The surface this antibody Fv covers is a patchwork of loops, helices and strands, with exposed tyrosines and leucines lying among acidic side chains. It belongs to a gamma-glutamylcyclotransferase AIG2-like domain-containing protein from Bacillota. All structures and binding effects described here come from computation, not measurement.

Target sequence: MIKHVFVYGTLMSGLANHHVLKPYIKAIEPAKTAGRIYHLPYGYPAYCDDDGNGEVTGELVELKDIDQALVSLDQLEDYFGPGCANNLYDRIVRPVIAADGRIVDAYIYAWHDRESLAVLGELVPGGDWREYIRNVSAPPWRLG

Starting antibody: VH: QVQLQESGPGLVAPSQSLSITCTVSGFPLTSKVLNWVRQPPGKGLEWLGMILVGGDTRYNSALKSRLSISKDNSKSQVFLKMNSLHTDDTARYYCARMGSTGLEYWGQGTTVTVSS VL: DIVLTQSPASLSASVGETVTITCRASGNINILLAWYQQKQGKSPQLLVYYAKRLLDGVPSRFSGSGSGTQYSLKINSLQPDDFGSYYCQHFKNSLTFGGGTKLEIK

Computed backbone of the complex, before any changes:
């Protein structure tokens, strides 16, 4: 059924948690979806799906061994199931647009408590967290 | 599955340094923020500092000049170092993993006594 | 740094009573506040996050409330297991704890 995940943060290729995803990758490609992402004070981002006009840049990953992959990803993201109050992220399904224009339904991990997100984090302009952390790291002068 | 365990020296002399190790399991250190908290005997909780997923640190401003937090992601270990110990640094030292807002998982703590 | 002032510092109550513990912040912390319970000889345990959200497994007789600079933890119908110390902590820009409230059996 759903056999793709969209990643926008530390799970992306070349980033710190990609190793969690790597055993399950059948294919991976650049992609975008609607919404917003925030950079959290903890050093990782949070996706919010409540802005259809926003755009998030990330990667569409086709998974092999989907059940095992989701166990590992759910554990990383502290997703314990639908409606659980202890969820850090919720696993939801969103349409994702690949670079060639294909539209694919994929799992995305969205921040659980959306009401507090703008208080907790900083909006990532343009929705590209990889670009955001490159600029933040290289020019730390503004965030000190 | 999530476990945190502190290991420290027990007894340390004044003016020396304290080193405590928090060993974690059930998650990679690249995914969660770890905190250090202490509690002197019969007193309240005092936040010492935290280490973010990328390695940046934040410290209690009153103790900042004496504290250093670091980690080794590959060994699943977080380290606390405190210099220039006083007898009132005697406390139980905890490591704790941060959730969205709040410290969800705590180690059992390790007692450090600073005494001649 | 934002300072949290907990009141009262200690409180005696009987099983079955309802108690309220307050946490006052020196600046707006925008619901970035947690409550902890610590039983004698044990590690603290998170009860409430985002000022009012209960962790799974926390009894519904606990409730958190507040906004801005004023926050409360209410415990309805105290049980023997509820006696111990309670702490608030904010997450605005440093993560300081309140001074604690010791809840004792009357």

H: marks the binder's heavy chain and L: its light chain, while target residues have no prefix. Numbering runs sequentially along each chain. Each variant is made from the parent, the best design so far.

In the starting design, L:F91 in CDR-L3 has no stable contact with the target. Does L:F91H improve complementarity at the interface?

No, predicted binding worsens, and the starting design remains the parent. The variant cannot be placed reliably on the target, so contacts offer no explanation. The more polar histidine may support the neighboring loops less well.

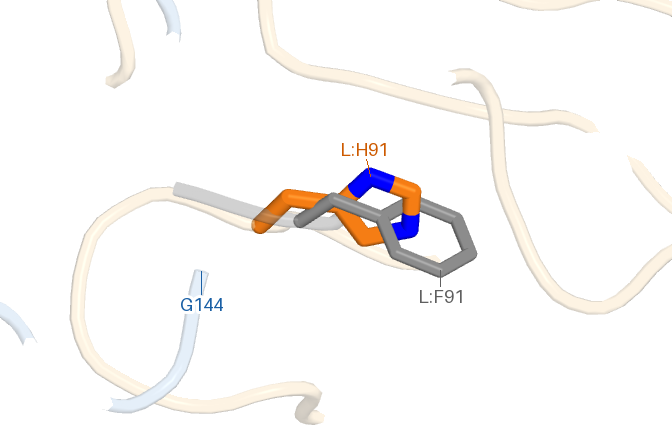
The site of L:F91H with target G144, showing the old side chain in gray, the new one in orange and the target in blue. Throughout, dashed lines are the polar contacts of just the one model drawn; the description keeps to bonds found in a majority of the models.

H:P28 in CDR-H1 rests against L76 on a target helix. Does H:P28L render the binder less effective?

No, it is predicted to be far more effective, and this variant becomes the parent. Leucine also rests against L76, and L:R53 gains close contact with D113 elsewhere. A flexible hydrophobic side chain may fit L76 better, or removing proline may relax the loop.

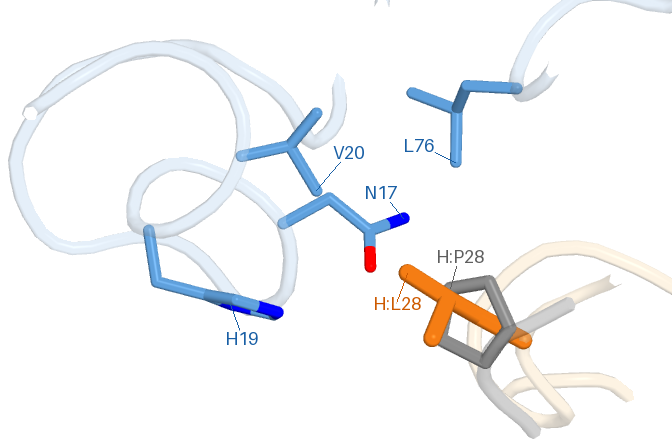
H:P28L with target N17, H19, V20 and L76.

In this parent, H:K32 in CDR-H1 hydrogen-bonds to the backbone of L76, and H:M98 in CDR-H3 lies against Y42. What happens to affinity when H:K32R and H:M98Q are introduced together?

Predicted affinity rises sharply, and both changes carry forward. Arginine keeps the backbone bond and adds a salt bridge to D78, which lysine had made in the starting design. Glutamine stays against Y42. L:F91 now meets P41, Y42 and L120, although H:L28 loses its contact with L76. Arginine's broad charged group may serve two partners more easily, but neither change is tested alone.

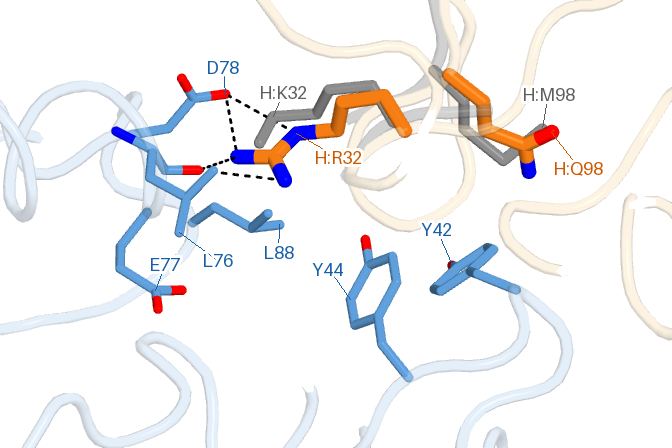
H:K32R and H:M98Q with target Y42, Y44, L76, E77, D78 and L88.

H:S31 in CDR-H1 grazes N17, Y44 and L76, H:R32 engages L76 and D78, and L:F91 covers P41, Y42 and L120. Does binding survive H:S31A, H:R32K and L:F91H intact?

No, computed binding weakens, and the parent stands. Alanine settles against L76 and H:Q98 gains a hydrogen bond to Y42, but lysine keeps only the backbone bond, and histidine merely brushes Y42. The lost salt bridge and hydrophobic contacts plausibly outweigh the gains, though their shares cannot be separated.

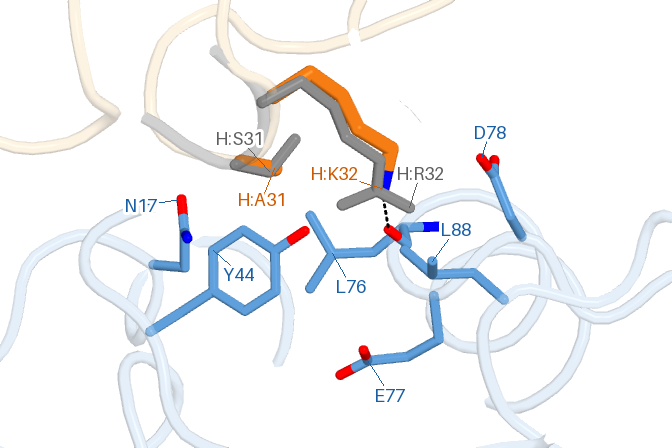
H:R32K and H:S31A with target N17, Y44, L76, E77, D78 and L88.

H:R58 in CDR-H2 has no regular partner on the target. Does the charge reversal H:R58D improve complementarity?

No, modelled binding worsens, so arginine stays. Aspartate contacts W141 and forms a salt bridge with R142. H:M50 also reaches W141, H:L28 regains L76, and L:Y50 meets L120. However, L:F91 loses P41, Y42 and L120, which suggests that new contacts near the target's C-terminus do not pay for leaving this hydrophobic patch.

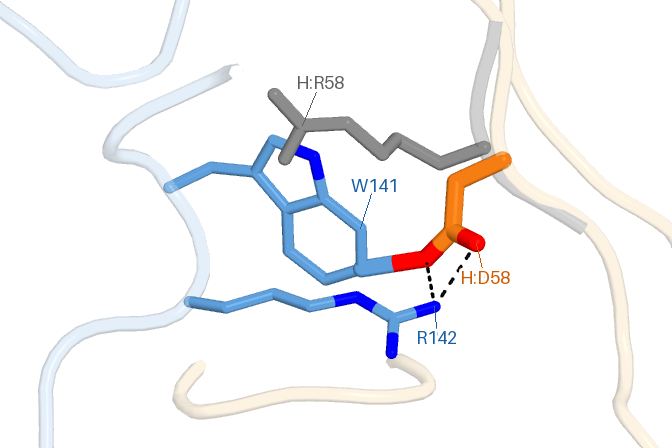
H:R58D with target W141 and R142.

L:Y50 in CDR-L2 lies against D113 and S116 and hydrogen-bonds to the latter. Does L:Y50I make the binder less effective?

Yes, far less effective in the prediction, and the change is dropped. The binder shifts on the target, with isoleucine only skimming Y44 and L88. L:L32 loses V119, and L:F91 loses P41. Isoleucine has neither tyrosine's reach nor its hydroxyl, which probably help position the light chain along this helix.

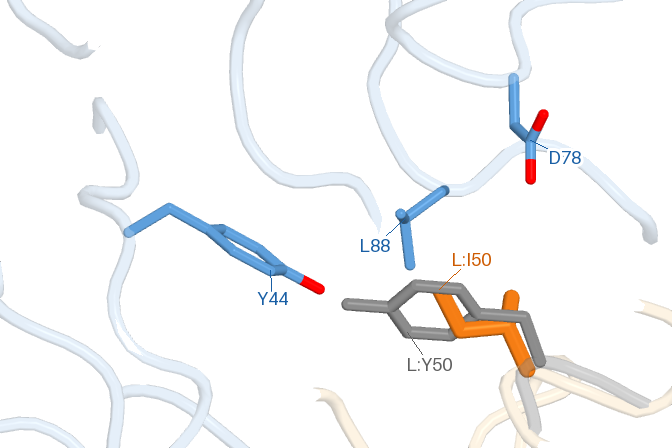
L:Y50I with target Y44, D78 and L88, the old binder overlaid on the new pose.

H:G99 in CDR-H3 makes glancing contact with Y42, Y44 and L88. What happens to affinity with H:G99A?

Predicted affinity falls steeply, so glycine stays. The alanine backbone hydrogen-bonds to Y44 and L:Y50 reaches L120, but L:F91 parts from P41, Y42 and L120. Even a methyl group may crowd this spot or disfavor a backbone shape that glycine allows.

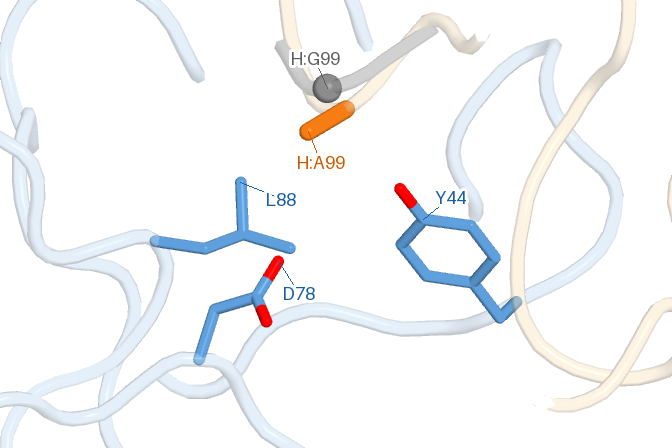
H:G99A with target Y44, D78 and L88.

H:S100 in CDR-H3 touches W111 and hydrogen-bonds to Y42 through its backbone. L:I29 in CDR-L1 has no lasting target contact, and L:F91 sits on its hydrophobic patch. Does binding survive H:S100G, L:I29V and L:F91H intact?

No, it is predicted to weaken, and none of the changes is kept. Glycine only grazes Y42, L88 and W111, valine remains unengaged, and histidine just brushes L120. H:T101 also loses contact with L120. Thinner packing is a likely cause, though no single change can be blamed.

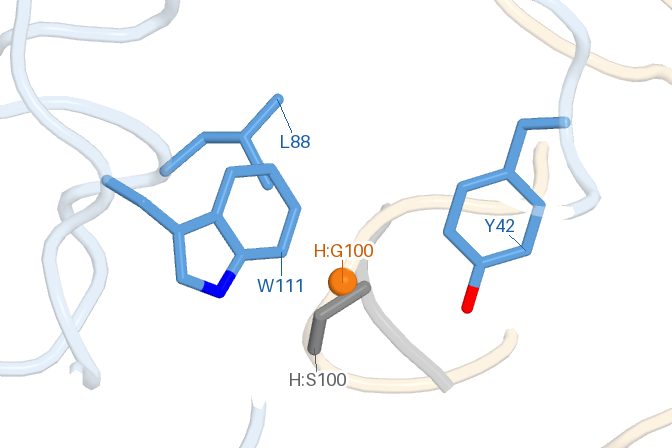
H:S100G with target Y42, L88 and W111.

Unlike in the starting design, L:F91 in the present parent contacts P41, Y42 and L120. Does L:F91H alone improve complementarity here?

No, computed binding is much worse, and phenylalanine stays. Histidine holds no stable contact with the target. This isolates the change and suggests that the patch needs a nonpolar partner, for which a smaller, polar ring is a poor substitute.

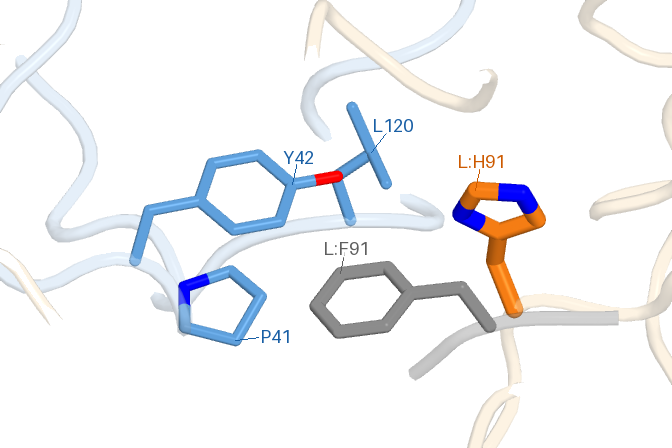
L:F91H with target P41, Y42 and L120.

H:L52 in CDR-H2 leans on Y42, and L:L55 in CDR-L2 leans on N86. Do H:L52F and L:L55A render the binder less effective?

Yes, it is expected to be far less effective, and both leucines stay. No dependable bound arrangement emerges, so the new contacts are unknown. Phenylalanine might crowd Y42, alanine might leave a gap beside N86, or both.

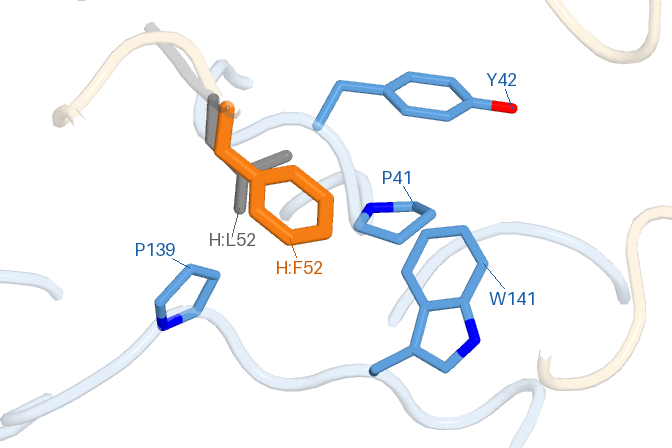
H:L52F with target P41, Y42, P139 and W141.

H:T30 in CDR-H1 touches A16 and hydrogen-bonds to N17 through both backbone and side chain, while H:R32 bonds to the L76 backbone and pairs with D78. What happens to affinity with H:T30Q and H:R32Y?

Predicted affinity falls greatly, and the parent is retained. This variant also lacks a trustworthy placement. Glutamine may be too long to reproduce threonine's bonding, and tyrosine removes a positive charge near D78, but both explanations are conjecture.

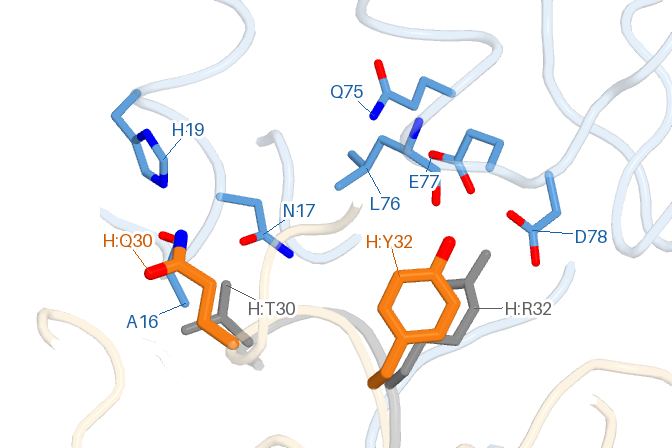
H:T30Q and H:R32Y overlaid on the earlier design's pose, with target residues including A16, N17, L76 and D78.

L:D56 in CDR-L2 nestles against A85 and N86, hydrogen-bonding to the A85 backbone and, through its own backbone, to N86. Does binding survive L:D56Q intact?

Yes, predicted binding is about the same, and the parent is unchanged. Glutamine keeps only the bond from its backbone to N86. That bond needs no particular side chain, and aspartate's other contacts apparently add little.

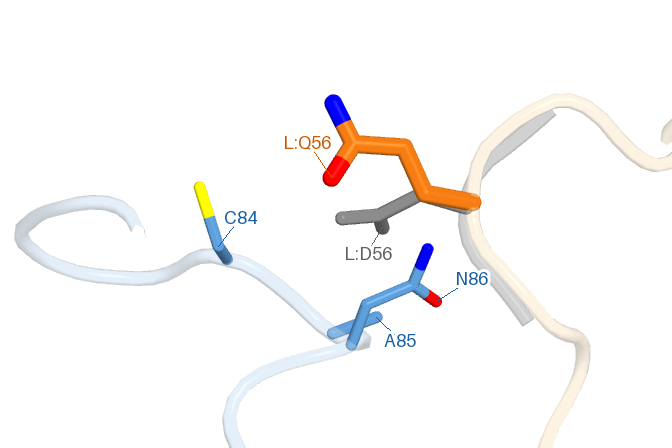
L:D56Q with target C84, A85 and N86.

H:S31 lightly touches N17, Y44 and L76. H:E104 in CDR-H3 sits near the similarly charged D78, and L:R53 in CDR-L2 forms salt bridges with D113 and E115. Do H:S31A, H:E104R and L:R53K improve complementarity?

Yes, modelled binding improves, and all three enter the parent. Alanine keeps the same light contacts, arginine lies against N86 and hydrogen-bonds to its backbone, and lysine presses on D113 while preserving both salt bridges. Meanwhile H:T30 loses A16, H:T101 loses L120, and L:F91 loses P41. Relief of repulsion near D78 is a plausible reason for the gain, but no variant isolates it.

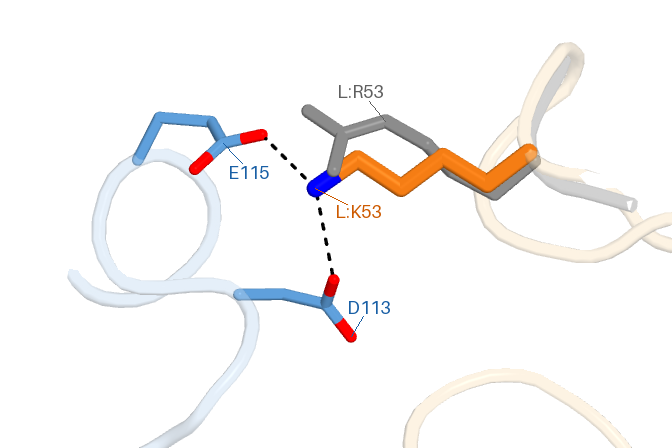
L:R53K with target D113 and E115.

H:G102 in CDR-H3 makes no persistent contact with the target. Does H:G102D render the binder less effective?

No, it is predicted to be more effective, and the change is kept. Aspartate has no stable target partner either. H:T101 regains L120, while H:R32 loses its salt bridge to D78 and H:R104 no longer lies snugly against N86. These contacts do not readily explain the gain, which may come from steadying the loop.

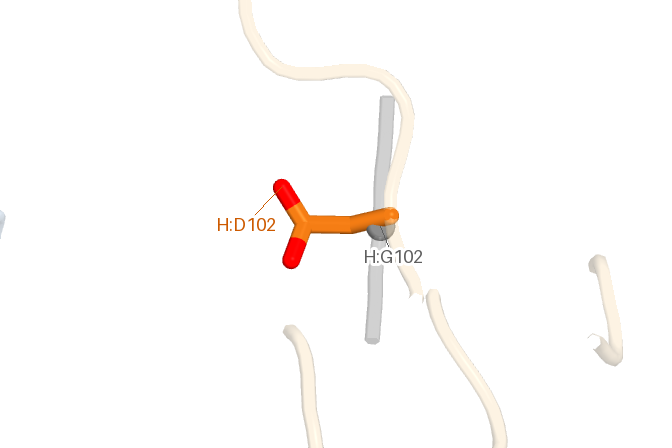
H:G102D, with no target residue near enough to be drawn.

The best design overall carries H:P28L, H:S31A, H:K32R, H:M98Q, H:G102D, H:E104R and L:R53K. It is predicted to bind far better than the starting antibody, and its interface is modelled with confidence.

Final antibody: VH: QVQLQESGPGLVAPSQSLSITCTVSGFLLTARVLNWVRQPPGKGLEWLGMILVGGDTRYNSALKSRLSISKDNSKSQVFLKMNSLHTDDTARYYCARQGSTDLRYWGQGTTVTVSS VL: DIVLTQSPASLSASVGETVTITCRASGNINILLAWYQQKQGKSPQLLVYYAKKLLDGVPSRFSGSGSGTQYSLKINSLQPDDFGSYYCQHFKNSLTFGGGTKLEIK

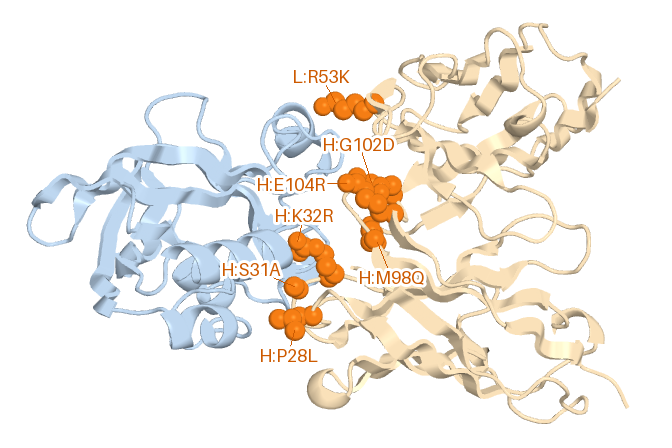
The whole final complex, with the target in pale blue, the binder in pale orange and side chains that differ from the start as orange spheres.

The predictions favor a binder that surrounds Y42, here with H:V33, H:L52 and H:Q98, plus backbone hydrogen bonds from H:V53 and H:S100. The clearest preferences are a nonpolar ring at L:F91 for P41, Y42 and L120, a tyrosine at L:Y50 for D113 and S116, a glycine at H:G99, and leucine over proline at H:L28 beside L76.

The favored designs also bring positive side chains to the acidic parts of the target. H:R97 pairs with D78 and L:K53 with D113 and E115, while H:R32 and H:R104 bond to the backbones of L76 and N86. Aspartate is nonetheless preferred at H:D102, without direct contact, and L:D56 tolerates glutamine.

The predictions argue against histidine in place of L:F91, isoleucine in place of L:Y50 and added bulk at H:G99. They also disfavor the paired replacements tried at H:L52 and L:L55 and at H:T30 and H:R32, as well as peripheral contacts gained at the expense of the hydrophobic patch around Y42.